Engineer: The target is a putative restriction endonuclease domain-containing protein from Dyadobacter fermentans.

Target sequence: MPRTLKTVTPMSEDEFFEFCQVNDTLEFERDSHGNIIVMSPTTMSTSSLNFRIGGVMFKWFEQTGLGEFLDSSSGFTLPNGAVRSPDISWVSPERLINLDEEEREKFAHVCPDFVVEIRSKSDSKQYVLEKMTEYIQNGTRLGWMVDRFDRKVYVFREDGSVSTEDFDAVLSGENVLPGLTVDLGTLLKQPKS

Starting binder sequence: GKPKLVRIFIVFKLRGDPDIYAAILQRVVRSEEDIRQVVADFARENPEIVEISYSAYLKKVLN

Co-folded model of the target and the binder:
């Protein structure tokens, strides 16, 4: 389990947001029980892969103009009360239209339609798999958990199914991000020089 | 300086307890020294505390 912070009384949503704002050298999430989770800094390997995947997705976004991609700096207040910051997220136009300007300036009450989590060394595989299940149960329609240590990608779907892919797979946005493909074999290889 | 309404987050550890705790206070203060005094008073009132830190969020400036 990641390091957690217990509160004498549960923080309100505003209190949690303010806490994050004044402790801005750290990254936090909040679980569905109100426990504050202190996030570990991102490693170079994780950051590089995140950037490469994001680049392919931005190319898709540039062509379609649909929805909004967000990086790990965005927090989402999920229906179960958790506040999560996935490595990459996408919010559909349908979900964006329900957010006013005030919501967009906080941890918006929206579940992303699509999430990517890249497992860090400090997180157990089970912990990250449980977060992915949480996203699906809260309204996420497609999720990828990229496990560099297992060398697998776990694909979570709206119907509750989970499938696995090897690191040479071409991942599909399916019906959630139609036409999006990500060739992991190409993205995971370091250029030789 | 002008009075300010601040929310103060006190993060602390207790003797013999592996967990980390937070308390939330709201006060009207005129300076950072007033905030430090609030935190010092909190520590004095809770002698089991062995490590303490704080941060403060400005809610509004009062007239």
């Amino acid at each position: 389990m990641p390091r957690t912070l217990k509160t004498v009384t549960p923080m309100s949503e505003d209190e949690f947001f303010e806490f994050c704002q004044v402790n801005d050298t750290l990254e936090f999430e909040r679980d569905s029980h109100g426990n504050i989770i202190v996030m570990s800094p991102t490693t170079m390997s994780t950051s590089s892969l995140n950037f490469r995947i994001g680049g392919v997705m931005f190319k898709w976004f540039e062509q379609t103009g649909l929805g909004e991609f967000l990086d790990s700096s965005s927090g989402f207040t999920l229906p179960n009360g958790a506040v999560r910051s996935p490595d990459i997220s996408w919010v559909s136009p349908e979900r964006l239209i329900n957010l006013d300007e005030e919501e967009r300036e906080k941890f918006a009450h929206v579940c992303p339609d699509f999430v990517v989590e890249i497992r860090s060394k400090s997180d157990s595989k089970q912990y990250v798999l449980e977060k992915m299940t949480e996203y699906i149960q809260n309204g996420t329609r497609l999720g990828w958990m990229v496990d560099r240590f297992d060398r697998k990608v776990y694909v979570f779907r709206e119907d509750g199914s989970v499938s696995t892919e090897d690191f040479d797979a071409v991942l599909s946005g399916e019906n959630v991000l139609p036409g999006l493909t990500v060739d992991l074999g190409t993205l995971l290889k370091q250029p030789k020089s | 300086g002008k009075p300010k309404l601040v929310r103060i987050f006190i993060v602390f550890k207790l003797r013999g307890d592996p967990d980390i705790y937070a308390a939330i206070l709201q006060r009207v203060v005129r300076s950072e020294e007033d905030i430090r005094q609030v935190v010092a008073d909190f520590a004095r009132e809770n002698p089991e505390i062995v490590e303490i830190s704080y941060s403060a969020y400005l809610k509004k400036v009062l007239n």

Analyst: Nothing here is measured; the structures and outcomes alike are computed predictions.

Engineer: The binder's D19 sits in a loop and forms a salt bridge with the target's K6. Is predicted binding lower or higher after D19E?

Analyst: Lower, and the model cannot place this variant with confidence. Glutamate keeps the charge and adds only a methylene, so the contacts offer no clear explanation. The starting design remains the parent sequence.

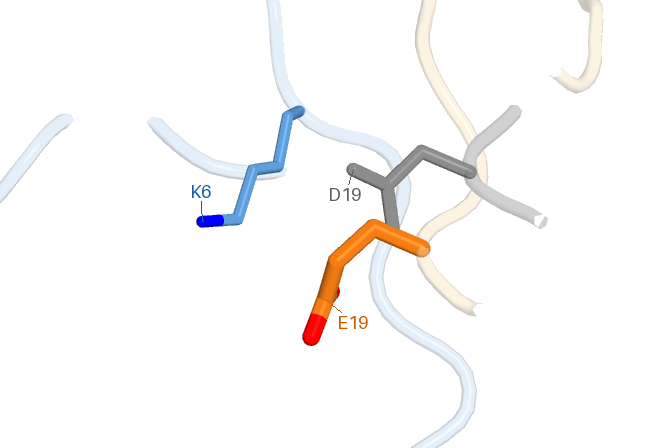
D19E beside target K6, with the old side chain gray, the new one orange and target residues blue. Each close-up shows one of several predicted models, with close polar atoms joined by dashes; the text follows the consensus of the predictions, so the two can differ.

Engineer: On the binder's second strand, I24 rests against target M11 and E15. Is the I24V variant predicted to retain less affinity than the parent sequence?

Analyst: No, it is predicted to hold far more. V24 keeps the contact with E15 but no longer reaches M11. Valine is still beta-branched, which suits a strand, and its smaller size may let the chains settle together more easily. I24V joins the parent sequence.

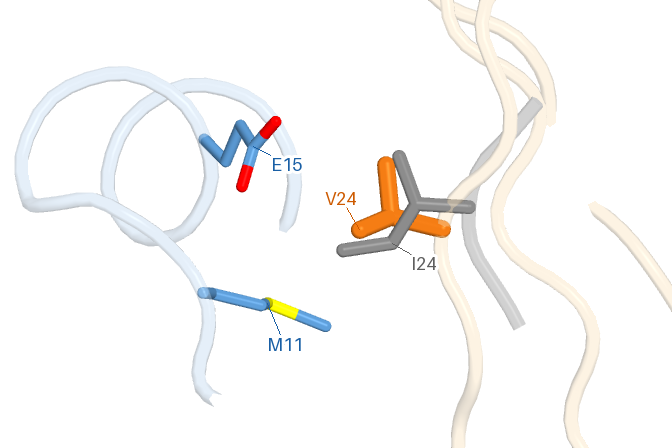
I24V with target M11 and E15.

Engineer: Binder R7, on the first strand, makes salt bridges to target E15 and E18. Binder I20, on the second, touches target L5 and pairs its backbone with that of K6. Is R7Y with I20N a neutral change for binding?

Analyst: No, it's predicted to be detrimental. N20 keeps the contacts of I20, while Y7 lies against the glutamates without salt bridges. Binder Y57 gains a hydrogen bond to E18, but binder K59 loses its salt bridge there, and binder F9 and S55 stop packing against target V22. Those losses may be responsible, though neither mutation can be singled out.

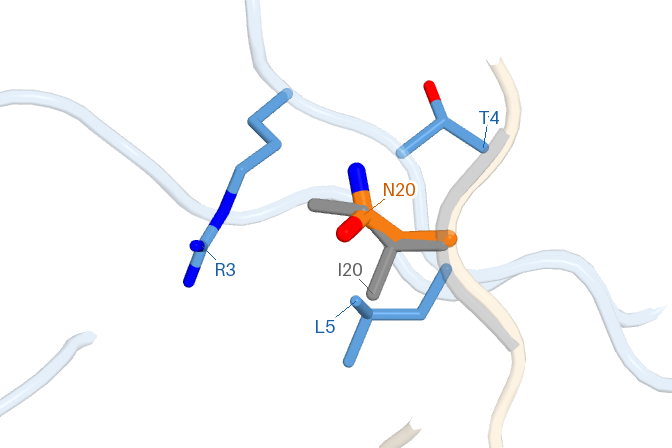
I20N with target R3, T4 and L5.

Engineer: Binder A22, on the second strand, makes backbone hydrogen bonds to target K6 and V8. Compared with the parent sequence, does A22H together with R7A, at the arginine bridging E15 and E18, improve binding?

Analyst: No, predicted binding declines sharply. H22 keeps the backbone pairing, touches target L5, K6, T7 and I36, and hydrogen bonds to T7 and the backbone of G34. Other contacts appear nearby, but A7 only grazes E15, binder V24 leaves E15, and binder S55 and Y57 lose target V22. The gains along the strand may come at the expense of the grip on the target's helix.

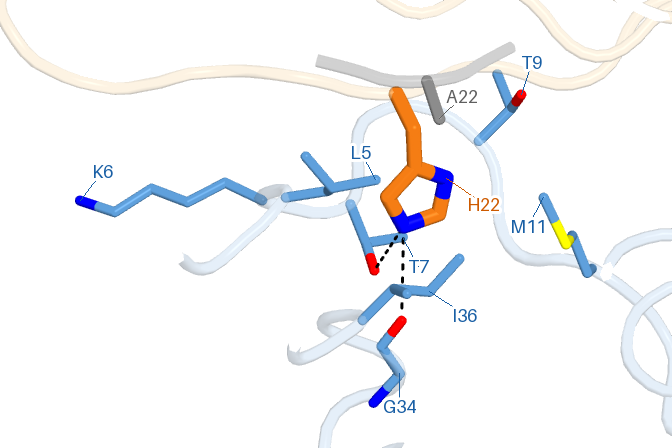
A22H with target L5, K6, T7, G34 and I36.

Engineer: Back at binder D19, the loop residue paired with target K6, is binding worse or better with D19I?

Analyst: Neither; the prediction is about unchanged. I19 still lies against K6, without a salt bridge. That suggests the charge pair is dispensable, or that nonpolar contact with the lysine's carbon chain makes up for it. The parent sequence keeps D19.

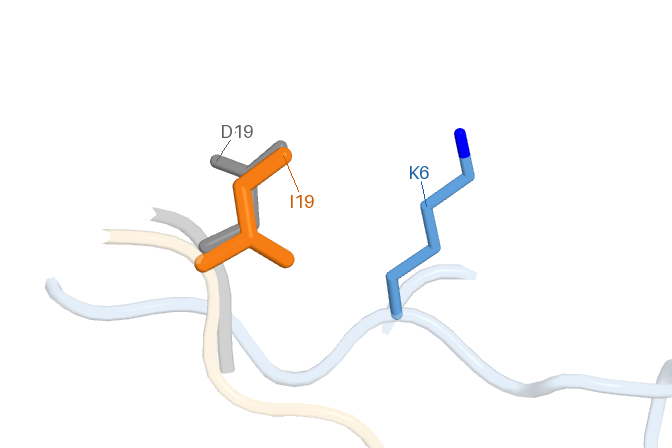
D19I with target K6.

Engineer: Binder V24 touches target E15. So if I introduce V24N, does binding go down?

Analyst: Yes, predicted binding drops steeply, and no reliable bound arrangement emerges. Asparagine is close to valine in size but is more polar and lacks the beta branch, so it may support the strand and its packing less well. V24 stays.

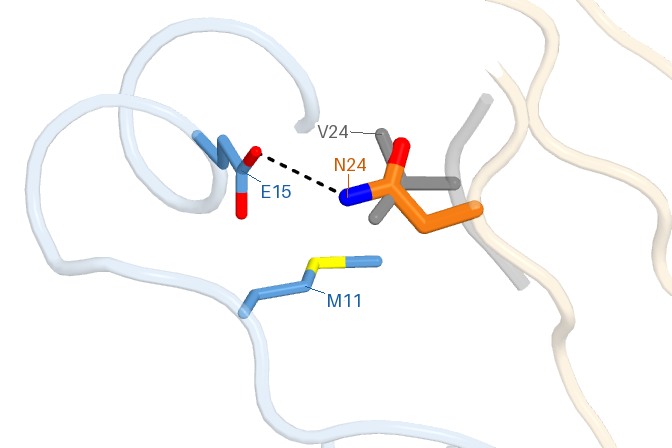
V24N with target M11 and E15.

Engineer: Binder F9, on the first strand, nestles among target M11, E15, E18, F19 and V22. Binder Y57, on the third, covers E18 and V22. Is binding lower or higher after F9H with Y57N?

Analyst: Much lower in the prediction, with the binder's placement left uncertain. Both mutations put smaller, more polar side chains against the target's helix, probably weakening hydrophobic packing. This variant doesn't separate their effects.

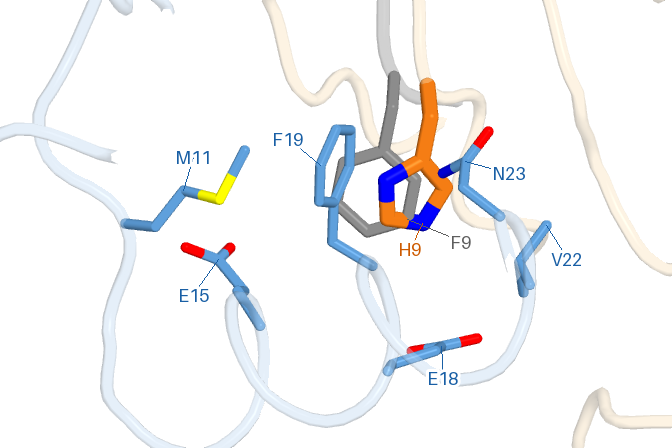
F9H with target M11, E15, E18, F19, V22 and N23.

Engineer: Take binder F9 alone, in that same patch around target M11 and F19. Does the F9I variant retain less affinity than the parent sequence?

Analyst: Yes, it is expected to retain far less, and the model finds no convincing complex. Isoleucine is hydrophobic too, so that property alone seems insufficient. The patch probably needs the reach and flat face of the phenyl ring.

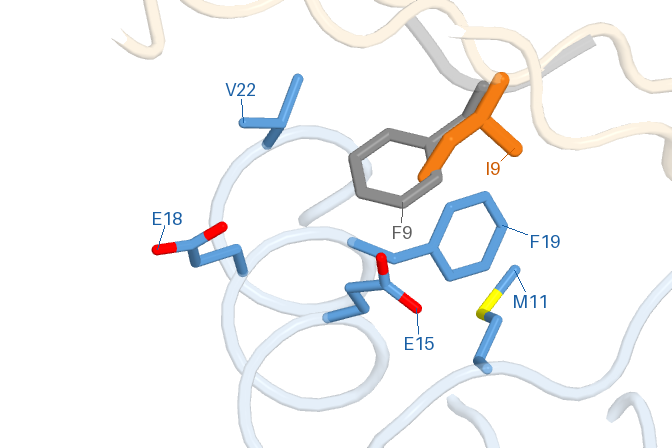
F9I with target M11, E15, E18, F19 and V22.

Engineer: Binder F12 shares the first strand with the helix-facing F9 and only brushes target V8. Is F9V with F12D neutral as far as binding goes?

Analyst: No, it's predicted to be highly detrimental, with no dependable structure to read contacts from. Valine is smaller still than isoleucine, so losing the ring at position 9 could be enough. Any added cost of D12 is unknown.

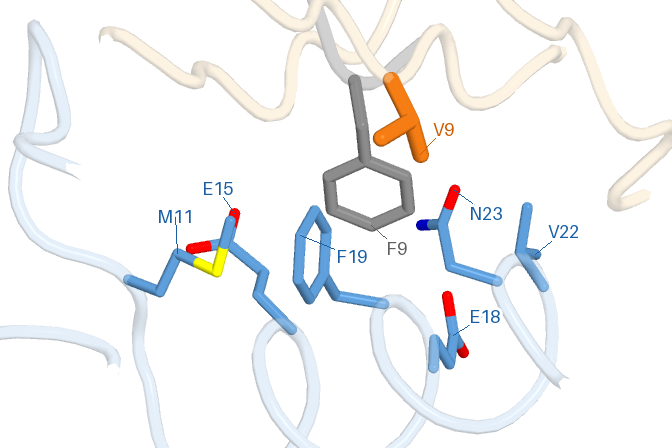
F9V with target M11, E15, E18, F19, V22 and N23.

Engineer: Binder A22 holds target K6 and V8 through its backbone. Compared with the parent sequence, does the A22L version have improved binding?

Analyst: Yes, predicted binding improves. L22 preserves the backbone hydrogen bonds and reaches target M11 and F19, although binder R7 stops packing against E18. Leucine likely extends the hydrophobic cluster around binder F9. The parent sequence now carries A22L and I24V.

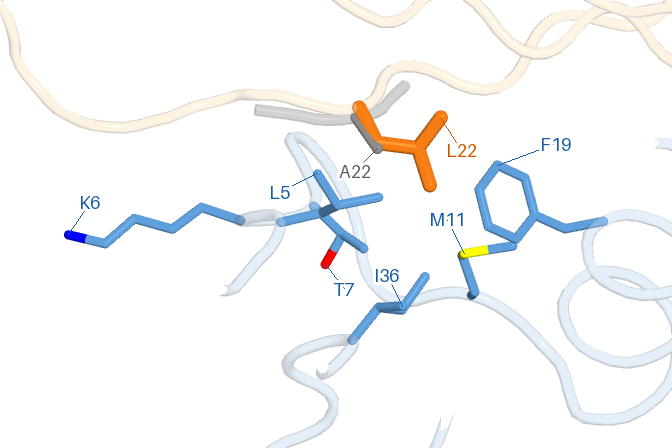
A22L with target L5, K6, T7, M11, F19 and I36.

Engineer: Binder K59, on the third strand, forms a salt bridge with target E18, which is also part of the patch under binder F9. Is binding worse or better with F9S and K59Y?

Analyst: Far worse, by prediction, and the binder has no trustworthy placement. Small, polar serine probably leaves the patch uncovered, and tyrosine cannot supply lysine's charge. Since position 9 is so sensitive, this says little about K59Y itself.

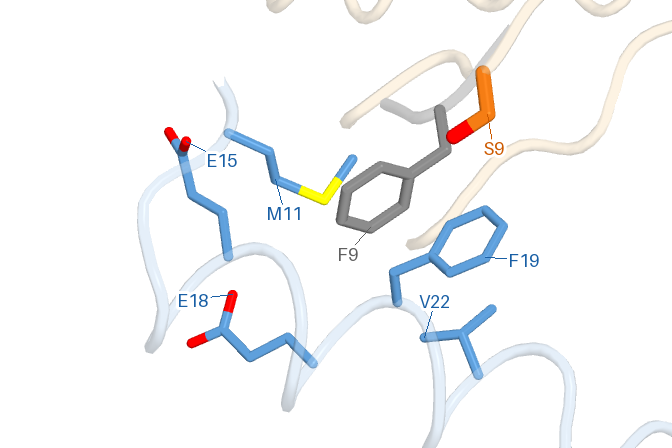
F9S with target M11, E15, E18, F19 and V22.

Engineer: Binder R7 still makes salt bridges to target E15 and E18, and binder Y21, on the second strand, leans on target K6. If I introduce R7E and Y21V, does binding go down?

Analyst: Yes, computed binding falls a long way, and the complex is too uncertain to assign contacts. E7 would put a negative charge beside the target's glutamates, and V21 would offer less surface to K6. Either could contribute.

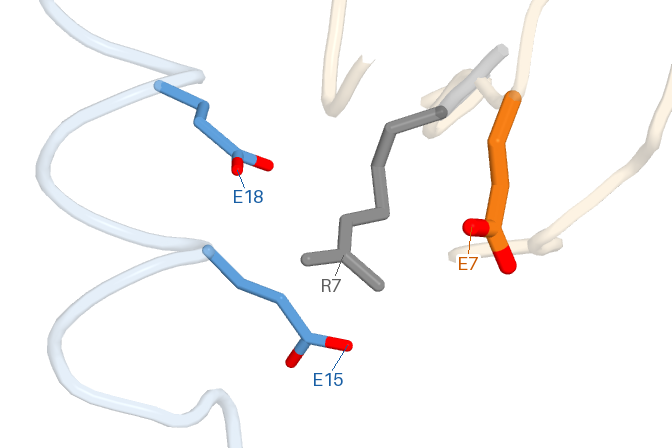
R7E with target E15 and E18, the variant overlaid on the parent sequence's pose.

Engineer: What about changing only binder R7, with its salt bridges to target E15 and E18? Is binding lower or higher after R7Y?

Analyst: Predicted binding is much lower. Y7 touches both glutamates without pairing charges. Binder F9 also loses contact with target E15, binder S55 with target V22, and binder Y57 with target Q21. Here the cost belongs to R7Y, perhaps because the bulky ring disturbs neighboring packing as well as removing the charge.

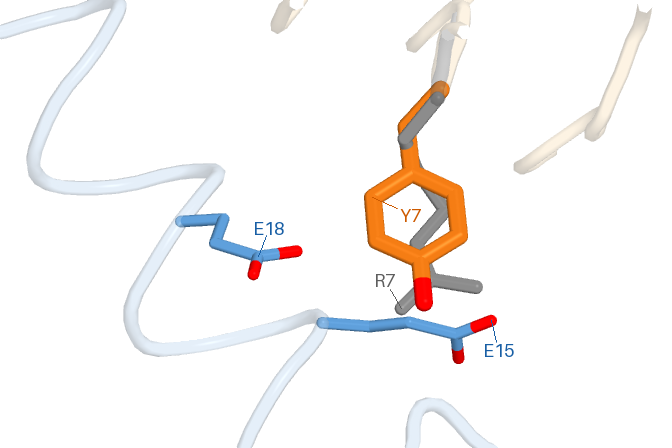
R7Y with target E15 and E18.

Engineer: In the parent sequence, binder V24 now touches target M11 and E15, while R7 bridges E15 and E18. Does the version with R7N and V24T have improved binding?

Analyst: Yes, it improves in the prediction. N7 hydrogen bonds to E18, and T24 keeps contact with E15 but not M11. The arginine's salt bridges are therefore not indispensable. A compact polar side chain may engage E18 without crowding the helix, while threonine keeps valine's branched shape. Neither mutation can take the credit alone, and both enter the parent sequence.

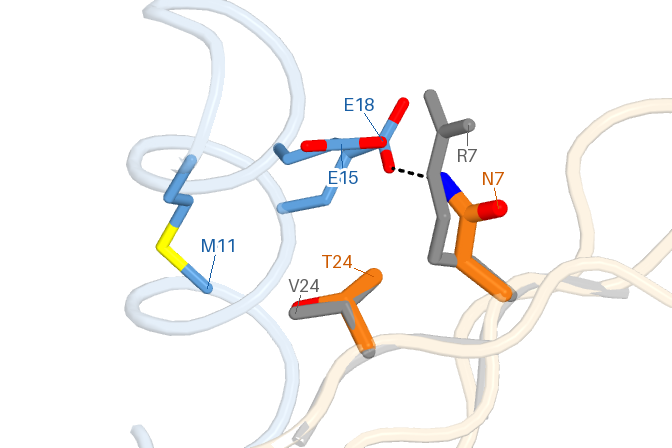
R7N and V24T with target M11, E15 and E18.

Engineer: Binder V11, on the first strand, makes glancing contact with target L5 and F19, and F9 still fills its patch on the helix. Does the variant with F9G and V11A retain less affinity than the parent sequence?

Analyst: Yes, its predicted affinity is far lower, and the model settles on no credible binding position. Glycine removes the side chain entirely and may loosen the strand. The effect of V11A cannot be separated from that.

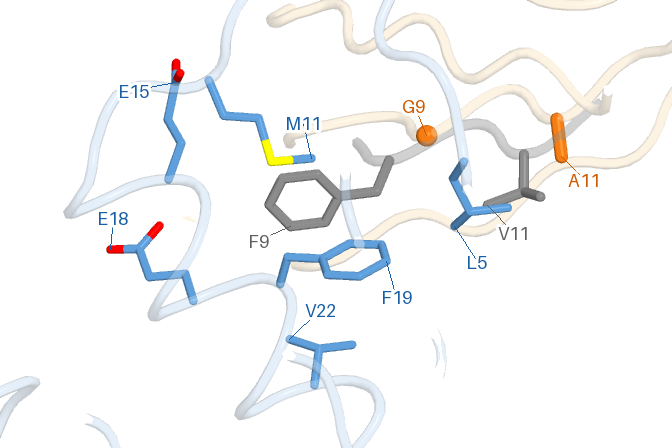
F9G and V11A with target L5, M11, E15, E18, F19 and V22.

Engineer: Which design comes out best overall?

Analyst: The one carrying R7N, A22L and I24T relative to the start. It is predicted to bind far better than the starting design, and its interface is modelled with confidence.

Final sequence: GKPKLVNIFIVFKLRGDPDIYLATLQRVVRSEEDIRQVVADFARENPEIVEISYSAYLKKVLN

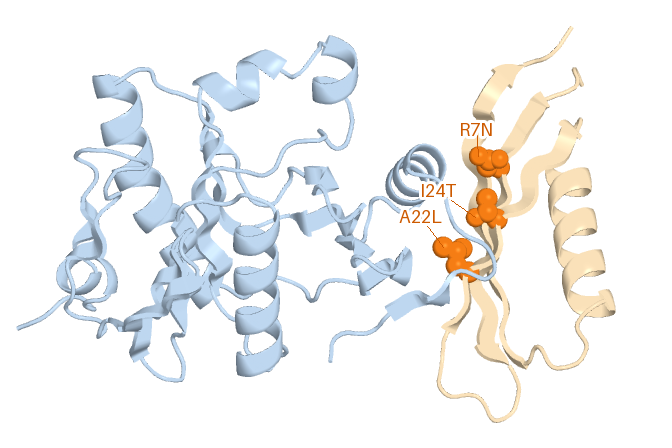
The final complex, with the target pale blue, the binder pale orange and side chains that differ from the start as orange spheres.

Engineer: What does this target want from a binder?

Analyst: The predictions favor a binder strand whose backbone, at positions 20 and 22, pairs with target K6 and V8, next to a hydrophobic cluster on target M11 and F19. Phenylalanine at binder position 9 anchors that cluster, and leucine at 22 extends it. Position 24 does best with a small beta-branched residue, valine or threonine. Position 7, facing the target's acidic helix, suits arginine or, at least alongside T24, asparagine. Binder S55, Y57 and K59 cover target E18, Q21, V22 and N23, though their individual worth is untested, and the salt bridge from binder position 19 appears optional.

The predictions argue against replacing F9, even with isoleucine, and against tyrosine at 7, glutamate at 19 or asparagine at 24. Alanine or glutamate at 7 and histidine at 22 also look unfavorable, though each appears only with another mutation. Extra contacts along the target's strand seem a poor trade for packing on its helix.